# Workshop: Fitting a Small Helical Binder to an SCP2 Domain

The target is an SCP2 sterol-binding domain-containing protein from Myxococcota. Domains of this family are known for holding lipids in a greasy pocket.

Target sequence: MSTPAEIFEKIAAKAAENPSEAHAVDAIFQFDITGDDGGTFVLNMKSDNGGNFLSREPNPNAVATITVDGADWSAMVAGELDPMQAFMGGKIKIDGDMTAAMKLPGLMKLAQ

The binder is a 75-residue protein whose helices 1, 2 and 3 all meet the target.

Starting binder sequence: DLRGLPREEKMRRVRERLTEAYRDYQEEKRQASREERAEVIFDFADRVLDILDLVGEEEKREVFRLLKEVAREQQ

Predicted starting complex, target first:
């Protein structure tokens, strides 16, 4: 099971290889990953972003902030934890634009 | 297009669509290989987004509430 940082680095690397898929989301998302391997991860998937897709600096322009434990995040990306069950069980907290957050499963596919 | 319907009927039809989508999602997930599971989740998210497009901004929070109810009822 990959660490949170490894997952986000893979997402960013894949976005850089095929930016049209990432830019289709056209939003900035902040992830506050809790636990020992956690921290702040910001994915900038804006269509006008020509630079880095991943940052560790909090971003006030993020449309949503997602808070989840690192083990749960890794399990969801691996297909071992049902995101709907995690959401209902309070394992995922979303502050901000929840409609925009519904686009996140496509981003998680990039880590496969 | 549900936008021309009274709110009560509109949200009833939204619940029906969410129920069908979630039921299909559970069945597809049961049938999917490990490699296919991420695509099944992505497809479900897209169906929810399609449903969100059928209502106004003021009703979107209620759609997410209904989705949680539908998912809880089918556990």
């Amino acid at each position: 099971m990959s660490t949170p940082a490894e997952i986000f680095e893979k997402i960013a690397a894949k976005a850089a290889e095929n930016p049209s898929e990432a830019h289709a989301v056209d939003a900035i998302f902040q992830f506050d990953i809790t636990g020992d391997d956690g921290g702040t991860f910001v994915l900038n998937m804006k269509s006008d972003n020509g630079g880095n897709f991943l940052s560790r600096e909090p971003n006030p322009n993020a449309v949503a902030t997602i808070t989840v434990d690192g083990a749960d995040w890794s399990a969801m990306v691996a297909g071992e934890l049902d995101p709907m069950q995690a959401f209902m069980g309070g394992k995922i907290k979303i502050d901000g634009d929840m409609t925009a957050a519904m686009k996140l499963p496509g981003l998680m596919k990039l880590a496969q | 297009d549900l936008r021309g319907l009274p709110r009560e009927e509109k949200m009833r039809r939204v619940r029906e669509r969410l129920t069908e989508a979630y039921r299909d999602y559970q069945e597809e997930k049961r049938q999917a290989s490990r490699e296919e599971r991420a695509e099944v989740i992505f497809d479900f998210a897209d169906r929810v987004l399609d449903i969100l497009d059928l209502v106004g901004e003021e009703e979107k929070r209620e759609v997410f509430r209904l989705l949680k109810e539908v998912a809880r009822e089918q556990q």

The site lies mostly on target helices and is rich in methionine: M76, M84, M88, M98, M102 and M108, joined by F87, P83 and P105. Charge is sparser, with D82 negative and K109 positive. In the starting model, binder helix 1 sits near D82 and M84, helix 2 runs along P105, M102 and T99, and helix 3 covers M84, M88 and M98.

Structures and outcomes alike are computed; no experiment has confirmed any of them. In each trial, try guessing the answer before reading on.

## Trial 1: Y22->E

Binder Y22, on helix 1, lies against target M84. The substitution swaps a large aromatic ring for a negative charge. Is binding better after Y22->E, or not?

Prediction: Not better; about the same, so the starting design remains the best design so far. E22 only grazes M88. Charge suits methionine poorly, but a new hydrogen bond from binder Q26 to target Q85 may help compensate.

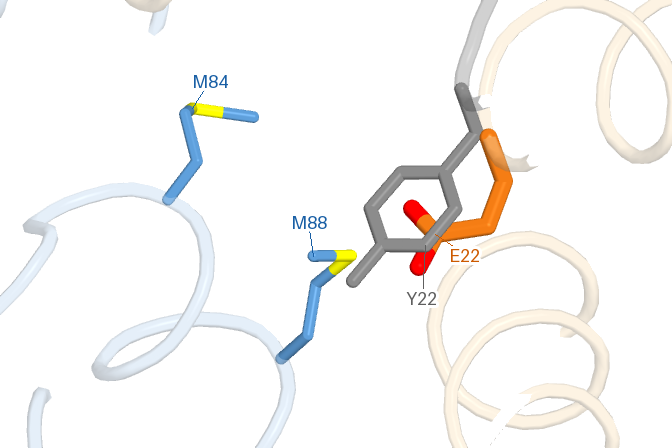
Binder Y22->E, old side chain gray and new one orange, with target M84 and M88 in blue. Throughout, dashed lines are the polar contacts of just the one model drawn; the text goes by what most predictions agree on, which may be fewer bonds.

## Trial 2: Y25->F with I41->M

Binder Y25, on helix 1, hydrogen-bonds to target D82. Binder I41, on helix 2, rests on P83 and P105. Is the double variant a weaker or stronger partner for the target?

Prediction: Weaker, it appears, and it is not carried forward. F25 makes only slight contact with D82 and M84, while M41 keeps both prolines. Phenylalanine cannot make tyrosine's hydrogen bond, which may contribute, but the trial cannot separate the two substitutions.

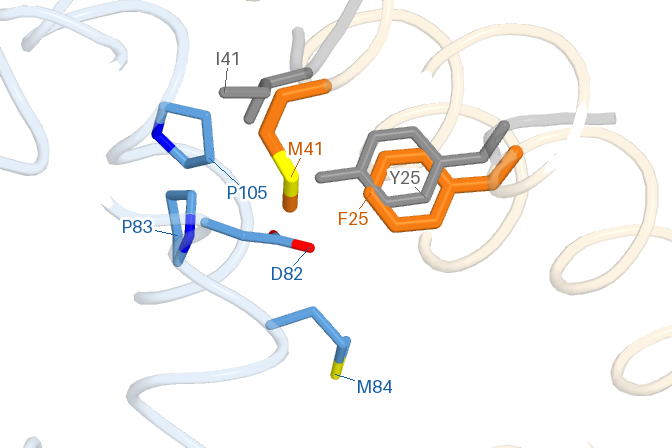
Binder Y25->F and I41->M beside target D82, P83, M84 and P105.

## Trial 3: L52->F

Binder L52, on helix 2, touches target T99. Say we engineer L52->F into the binder. Gain, loss, or no real change in binding?

Prediction: Loss. The best design so far stays as it was. F52 keeps T99 and adds M98, yet binder Y22 and A71 both lose M84. The larger ring may fit only at the expense of packing elsewhere.

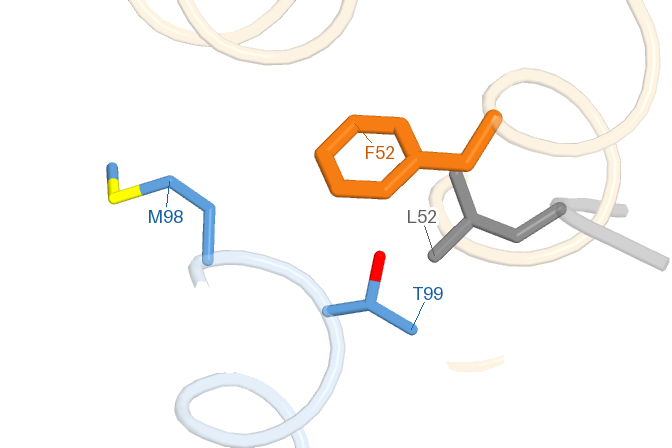
Binder L52->F beside target M98 and T99.

## Trial 4: R37->E

Binder R37, on helix 2, hydrogen-bonds to the backbone of target G79. This substitution reverses its charge. Tag the R37->E variant with one of: better, worse, tie.

Prediction: Tie. The best design so far is unchanged. E37 has no lasting contact with the target, so the arginine's hydrogen bond seems to add little here. Neighboring contacts also shift, with binder I41 now reaching D82.

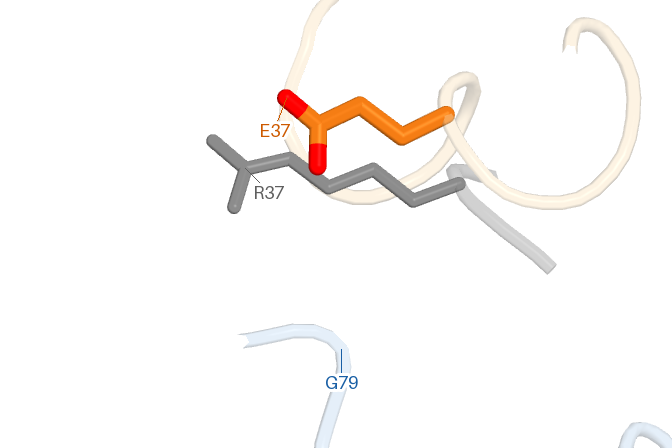
Binder R37->E beside target G79.

## Trial 5: A71->S

Binder A71, on helix 3, sits against target M84 and M88. Serine is nearly as small but polar. Is binding better after A71->S, or not?

Prediction: Better, yes, and by a large margin. This becomes the best design so far. S71 keeps M88 but gives up M84, while binder I41 gains D82 and M84. These modest changes don't explain so large a gain.

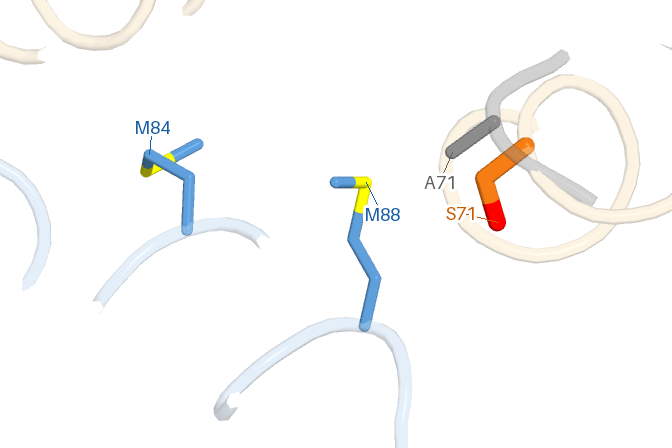
Binder A71->S beside target M84 and M88.

## Trial 6: K29->H

Binder K29, on helix 1, forms a salt bridge with target D82. Is the K29->H variant a weaker or stronger partner for the target?

Prediction: Much weaker, it appears, so K29 stays. H29 still hydrogen-bonds to D82, but the salt bridge is gone, and binder Y25 no longer packs against D82. Histidine is shorter and less reliably charged than lysine, which likely makes it a poorer match for an aspartate.

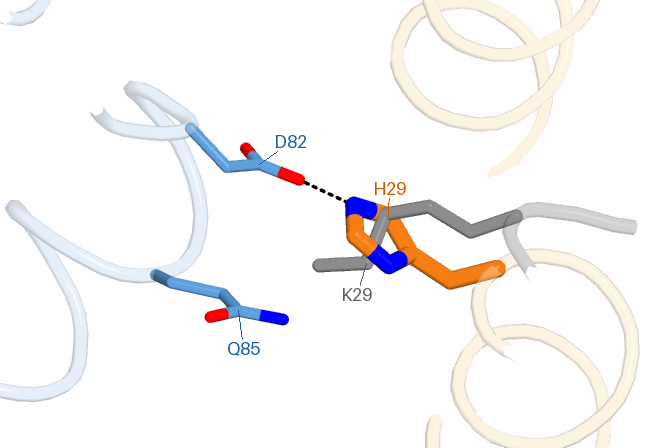
Binder K29->H beside target D82 and Q85.

## Trial 7: I41->S

In the best design so far, binder I41 on helix 2 lies against target D82, P83 and M84. Say we engineer I41->S into the binder. Gain, loss, or no real change in binding?

Prediction: Gain. S41 is carried forward. It hydrogen-bonds to D82 and rests on P105. A small polar side chain probably suits the edge of this charged residue better than a greasy one.

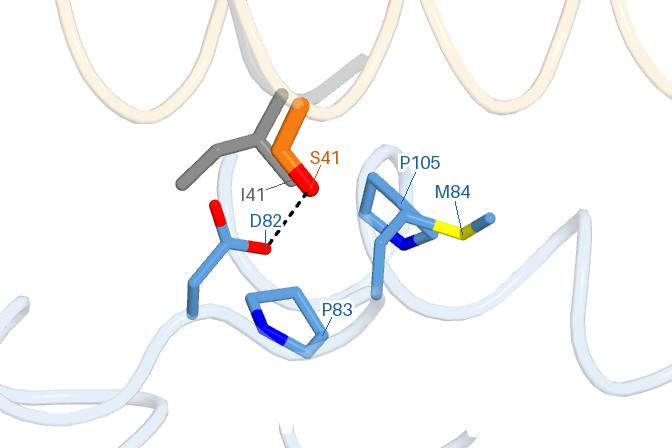
Binder I41->S beside target D82, P83, M84 and P105.

## Trial 8: A38->M

Binder A38, on helix 2, touches only target K109. Tag the A38->M variant with one of: better, worse, tie.

Prediction: Better. M38 joins the best design so far. It spreads over P83, P105, M108, K109 and Q112, and binder R37 again hydrogen-bonds to the backbone of G79. The likely reason is size: a long, flexible, greasy side chain covers surface that alanine cannot reach.

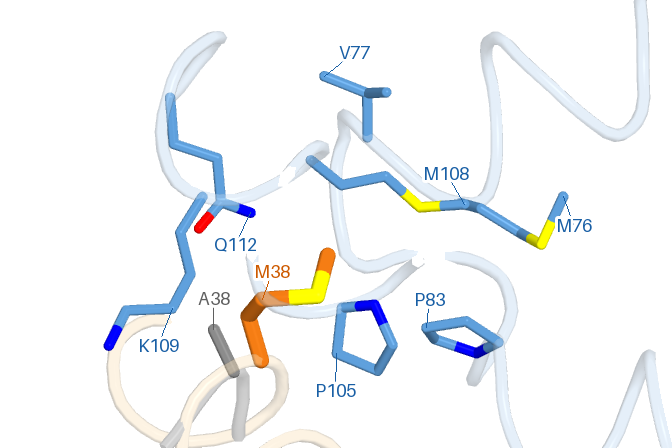
Binder A38->M beside target M76, V77, P83, P105, M108, K109 and Q112.

## Trial 9: Y25->E

Binder Y25 both hydrogen-bonds to target D82 and packs against it. Is binding better after Y25->E, or not?

Prediction: Not. It's far worse, and Y25 is kept. E25 places one negative charge near another, and the two should repel. Hydrogen bonds from binder K29, R34 and R37 to the target disappear as well.

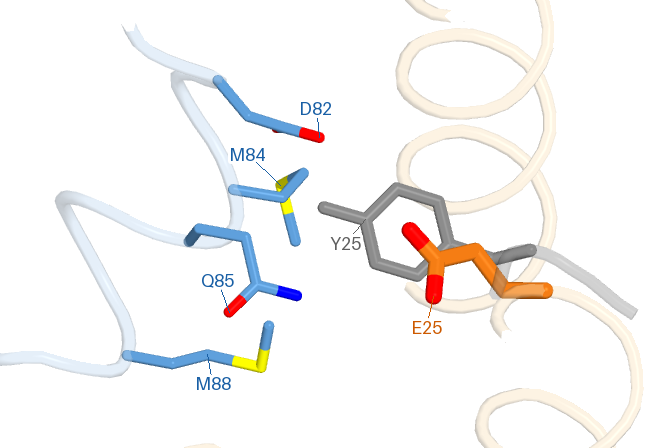
Binder Y25->E beside target D82, M84, Q85 and M88.

## Trial 10: Y25->V with K68->V

Binder Y25 has the same D82 contacts as before. Binder K68, on helix 3, lies along target F87 and M88. Is the double variant a weaker or stronger partner for the target?

Prediction: Much weaker, it appears. Neither substitution is kept. V25 has no lasting contact with the target, and V68 only brushes M88. Valine is smaller than either original and cannot hydrogen-bond through its side chain, but the blame cannot be divided between the two positions.

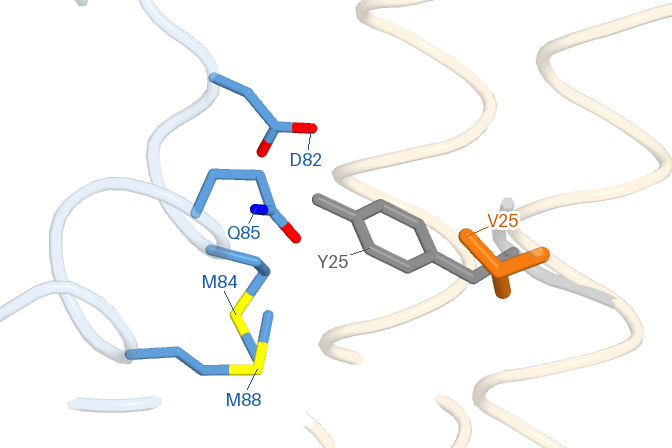
Binder Y25->V beside target D82, M84, Q85 and M88.

## Trial 11: Y25->R

Here a positive charge replaces binder Y25, facing the negative D82 of the target. Say we engineer Y25->R into the binder. Gain, loss, or no real change in binding?

Prediction: Loss, and a large one. Y25 remains. R25 does form a salt bridge with D82 and a hydrogen bond to Q85, but binder K29 loses its own salt bridge with D82. The arginine may be competing for a charge that was already paired.

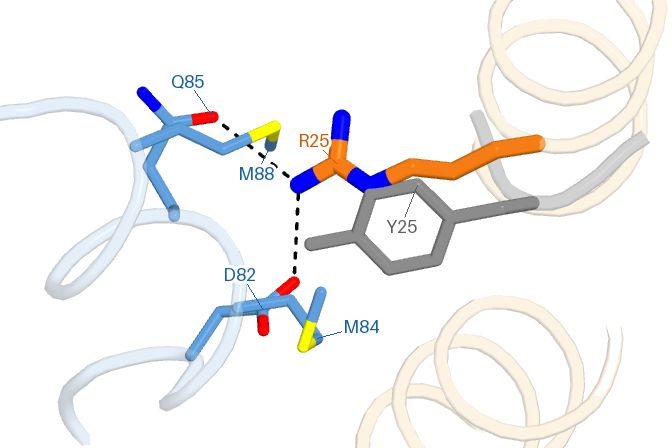
Binder Y25->R beside target D82, M84, Q85 and M88.

## Trial 12: A45->V with F64->Y

Binder A45, on helix 2, touches target M84, M102 and P105. Binder F64, on helix 3, packs against F87, M98, T99 and M102. Tag the double variant with one of: better, worse, tie.

Prediction: Worse, by a wide margin. The best design so far stands. V45 loses P105, and Y64 loses T99 and M102. Tyrosine's added hydroxyl may sit poorly among greasy residues, though valine's extra bulk could matter too.

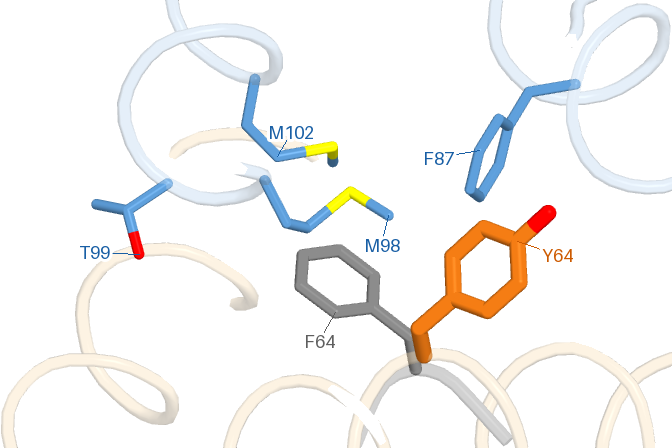
Binder F64->Y beside target F87, M98, T99 and M102.

## Trial 13: R34->H with L52->M

Binder R34, on helix 2, hydrogen-bonds to the backbone of target A78. Binder L52 touches T99. Is binding better after this pair of substitutions, or not?

Prediction: Not. It's worse, and neither is adopted. H34 has no lasting contact with the target, while M52 keeps T99. Binder M38 also loses P105 and M108. The contacts don't settle which substitution is responsible.

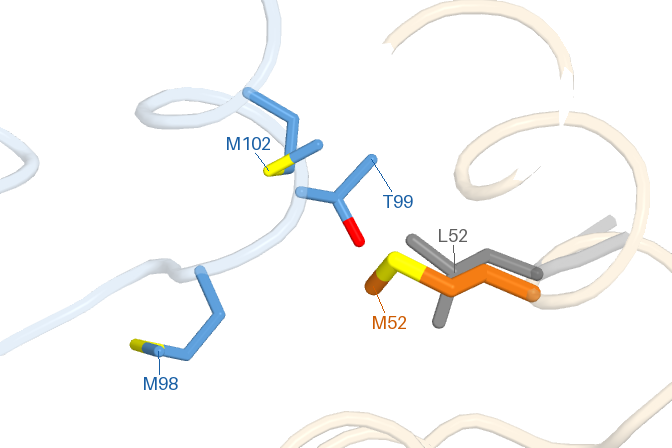
Binder L52->M beside target M98, T99 and M102.

## Trial 14: R34->M with L49->M

Binder R34 is again bonded to the backbone of target A78. Binder L49, also on helix 2, packs against M102. Is the double variant a weaker or stronger partner for the target?

Prediction: Apparently neither, so the best design so far keeps R34 and L49. M34 only skims A78 and G79, while M49 holds M102 and adds T99. One change may offset the other, but the pair cannot show it.

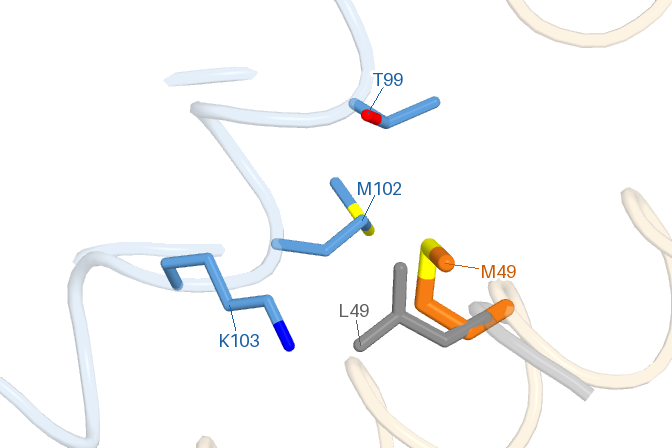
Binder L49->M beside target T99, M102 and K103.

## Trial 15: F42->I with L49->M

Binder F42, on helix 2, packs against target P105, G106 and K109. Binder L49 contacts M102. Say we engineer both substitutions into the binder. Gain, loss, or no real change in binding?

Prediction: Gain. Both are carried forward together. I42 keeps all three of the phenylalanine's contacts, and M49 reaches T99 as well as M102. Greasy contact is preserved with a smaller side chain at 42, but the gain belongs to the pair.

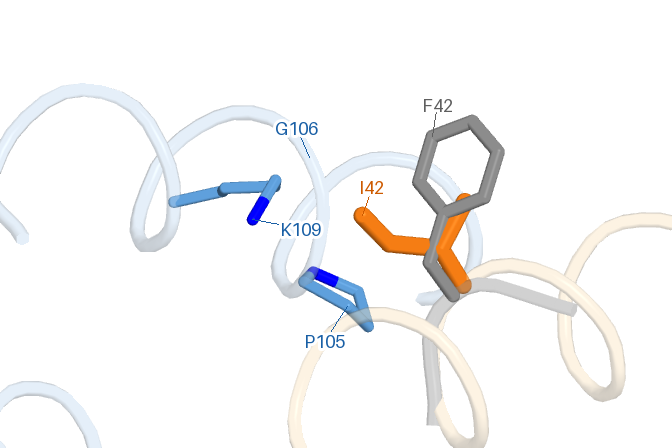
Binder F42->I beside target P105, G106 and K109.

## Trial 16: F64->V with K68->I

Binder F64 packs against target F87, M98 and T99, and binder K68 against M88. Tag the double variant with one of: better, worse, tie.

Prediction: Tie. The best design so far is unchanged. V64 keeps F87 and M98 but loses T99, and I68 scarcely meets M88. New hydrogen bonds from binder Y25, K29 and S41 may make up for the lost packing.

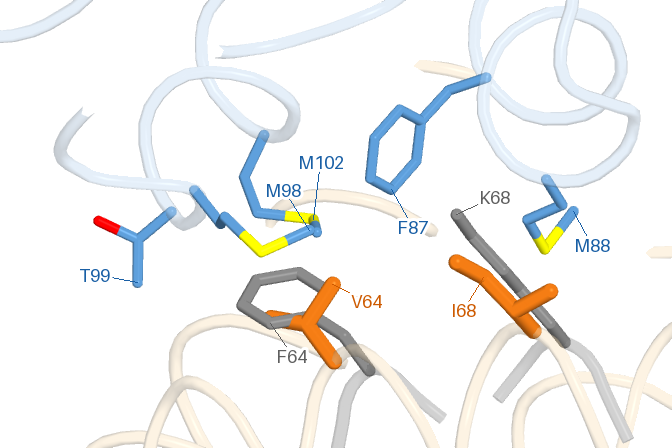
Binder F64->V and K68->I beside target F87, M88, M98, T99 and M102.

## Trial 17: I42->W with A45->W

Binder I42 packs against target P105, G106 and K109, and binder A45 against M84 and M102. Is binding better with tryptophan at both positions, or not?

Prediction: Not. It's far worse, and both are dropped. W42 trades G106 and K109 for P83. W45 gains F87, A101 and P105 but loses M102. Two such bulky side chains probably crowd the interface, though their effects cannot be separated.

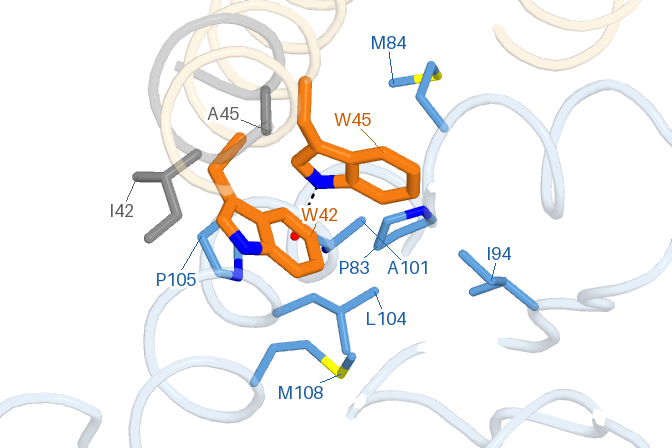
Binder I42->W and A45->W beside target P83, M84, I94, A101, L104, P105 and M108.

## Trial 18: S41->W

Binder S41 hydrogen-bonds to target D82 and rests on P83 and P105. Is the S41->W variant a weaker or stronger partner for the target?

Prediction: Weaker, it appears, so S41 stays. W41 keeps all those contacts and adds G79 and L81, but binder Y25, M38 and F44 each lose one. The ring's size may disturb its neighbors more than its own contacts repay.

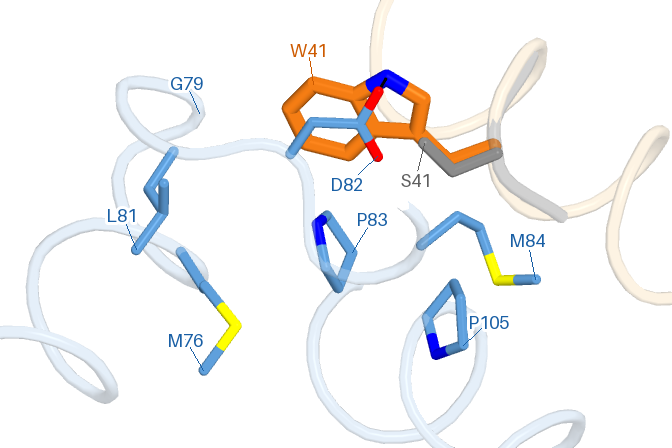
Binder S41->W beside target M76, G79, L81, D82, P83, M84 and P105.

## The final design

The overall best is the design from trial 15. It carries A38->M, I41->S, F42->I, L49->M and A71->S, and is predicted to be far better than the start.

Final binder sequence: DLRGLPREEKMRRVRERLTEAYRDYQEEKRQASREERMEVSIDFADRVMDILDLVGEEEKREVFRLLKEVSREQQ

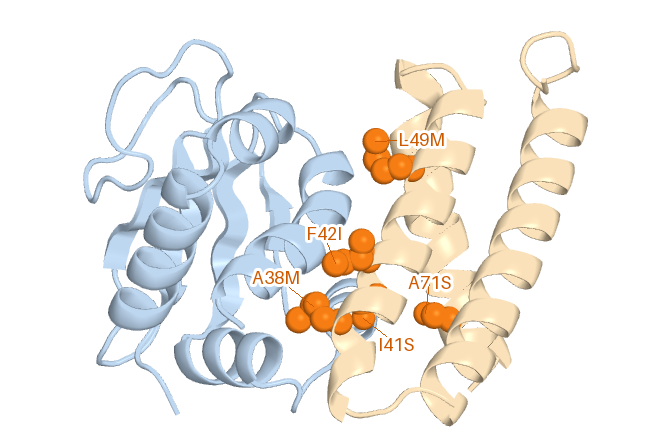
The whole final complex, target pale blue and binder pale orange, with side chains that differ from the start shown as orange spheres.

## What this target wants from a binder

The predictions favor a firm anchor at target D82. Binder Y25 should stay tyrosine: glutamate and arginine each do far worse alone, and phenylalanine and valine appear only in losing pairs. K29 should stay lysine, since histidine falls far behind. At 41, small, polar serine outranks both isoleucine and tryptophan.

Along helix 2, the greasy surface favors flexible or modest side chains: methionine at 38 and, as a pair, isoleucine at 42 with methionine at 49. Leucine suits 52, where phenylalanine does worse. Alanine looks sensible at 45, though both larger replacements were tested only in pairs.

On helix 3, serine at 71 is strongly favored for reasons the contacts don't reveal. Position 64 is less certain: valine ties and tyrosine loses, each alongside another substitution.

Glutamate at 22 or 37 made little difference in the starting design, so those positions look more forgiving. What to avoid is negative charge at 25, beside D82, and bulky rings forced into helix 2. Above all, more contacts do not guarantee a better prediction: R25 and W41 both gained some and still ranked lower.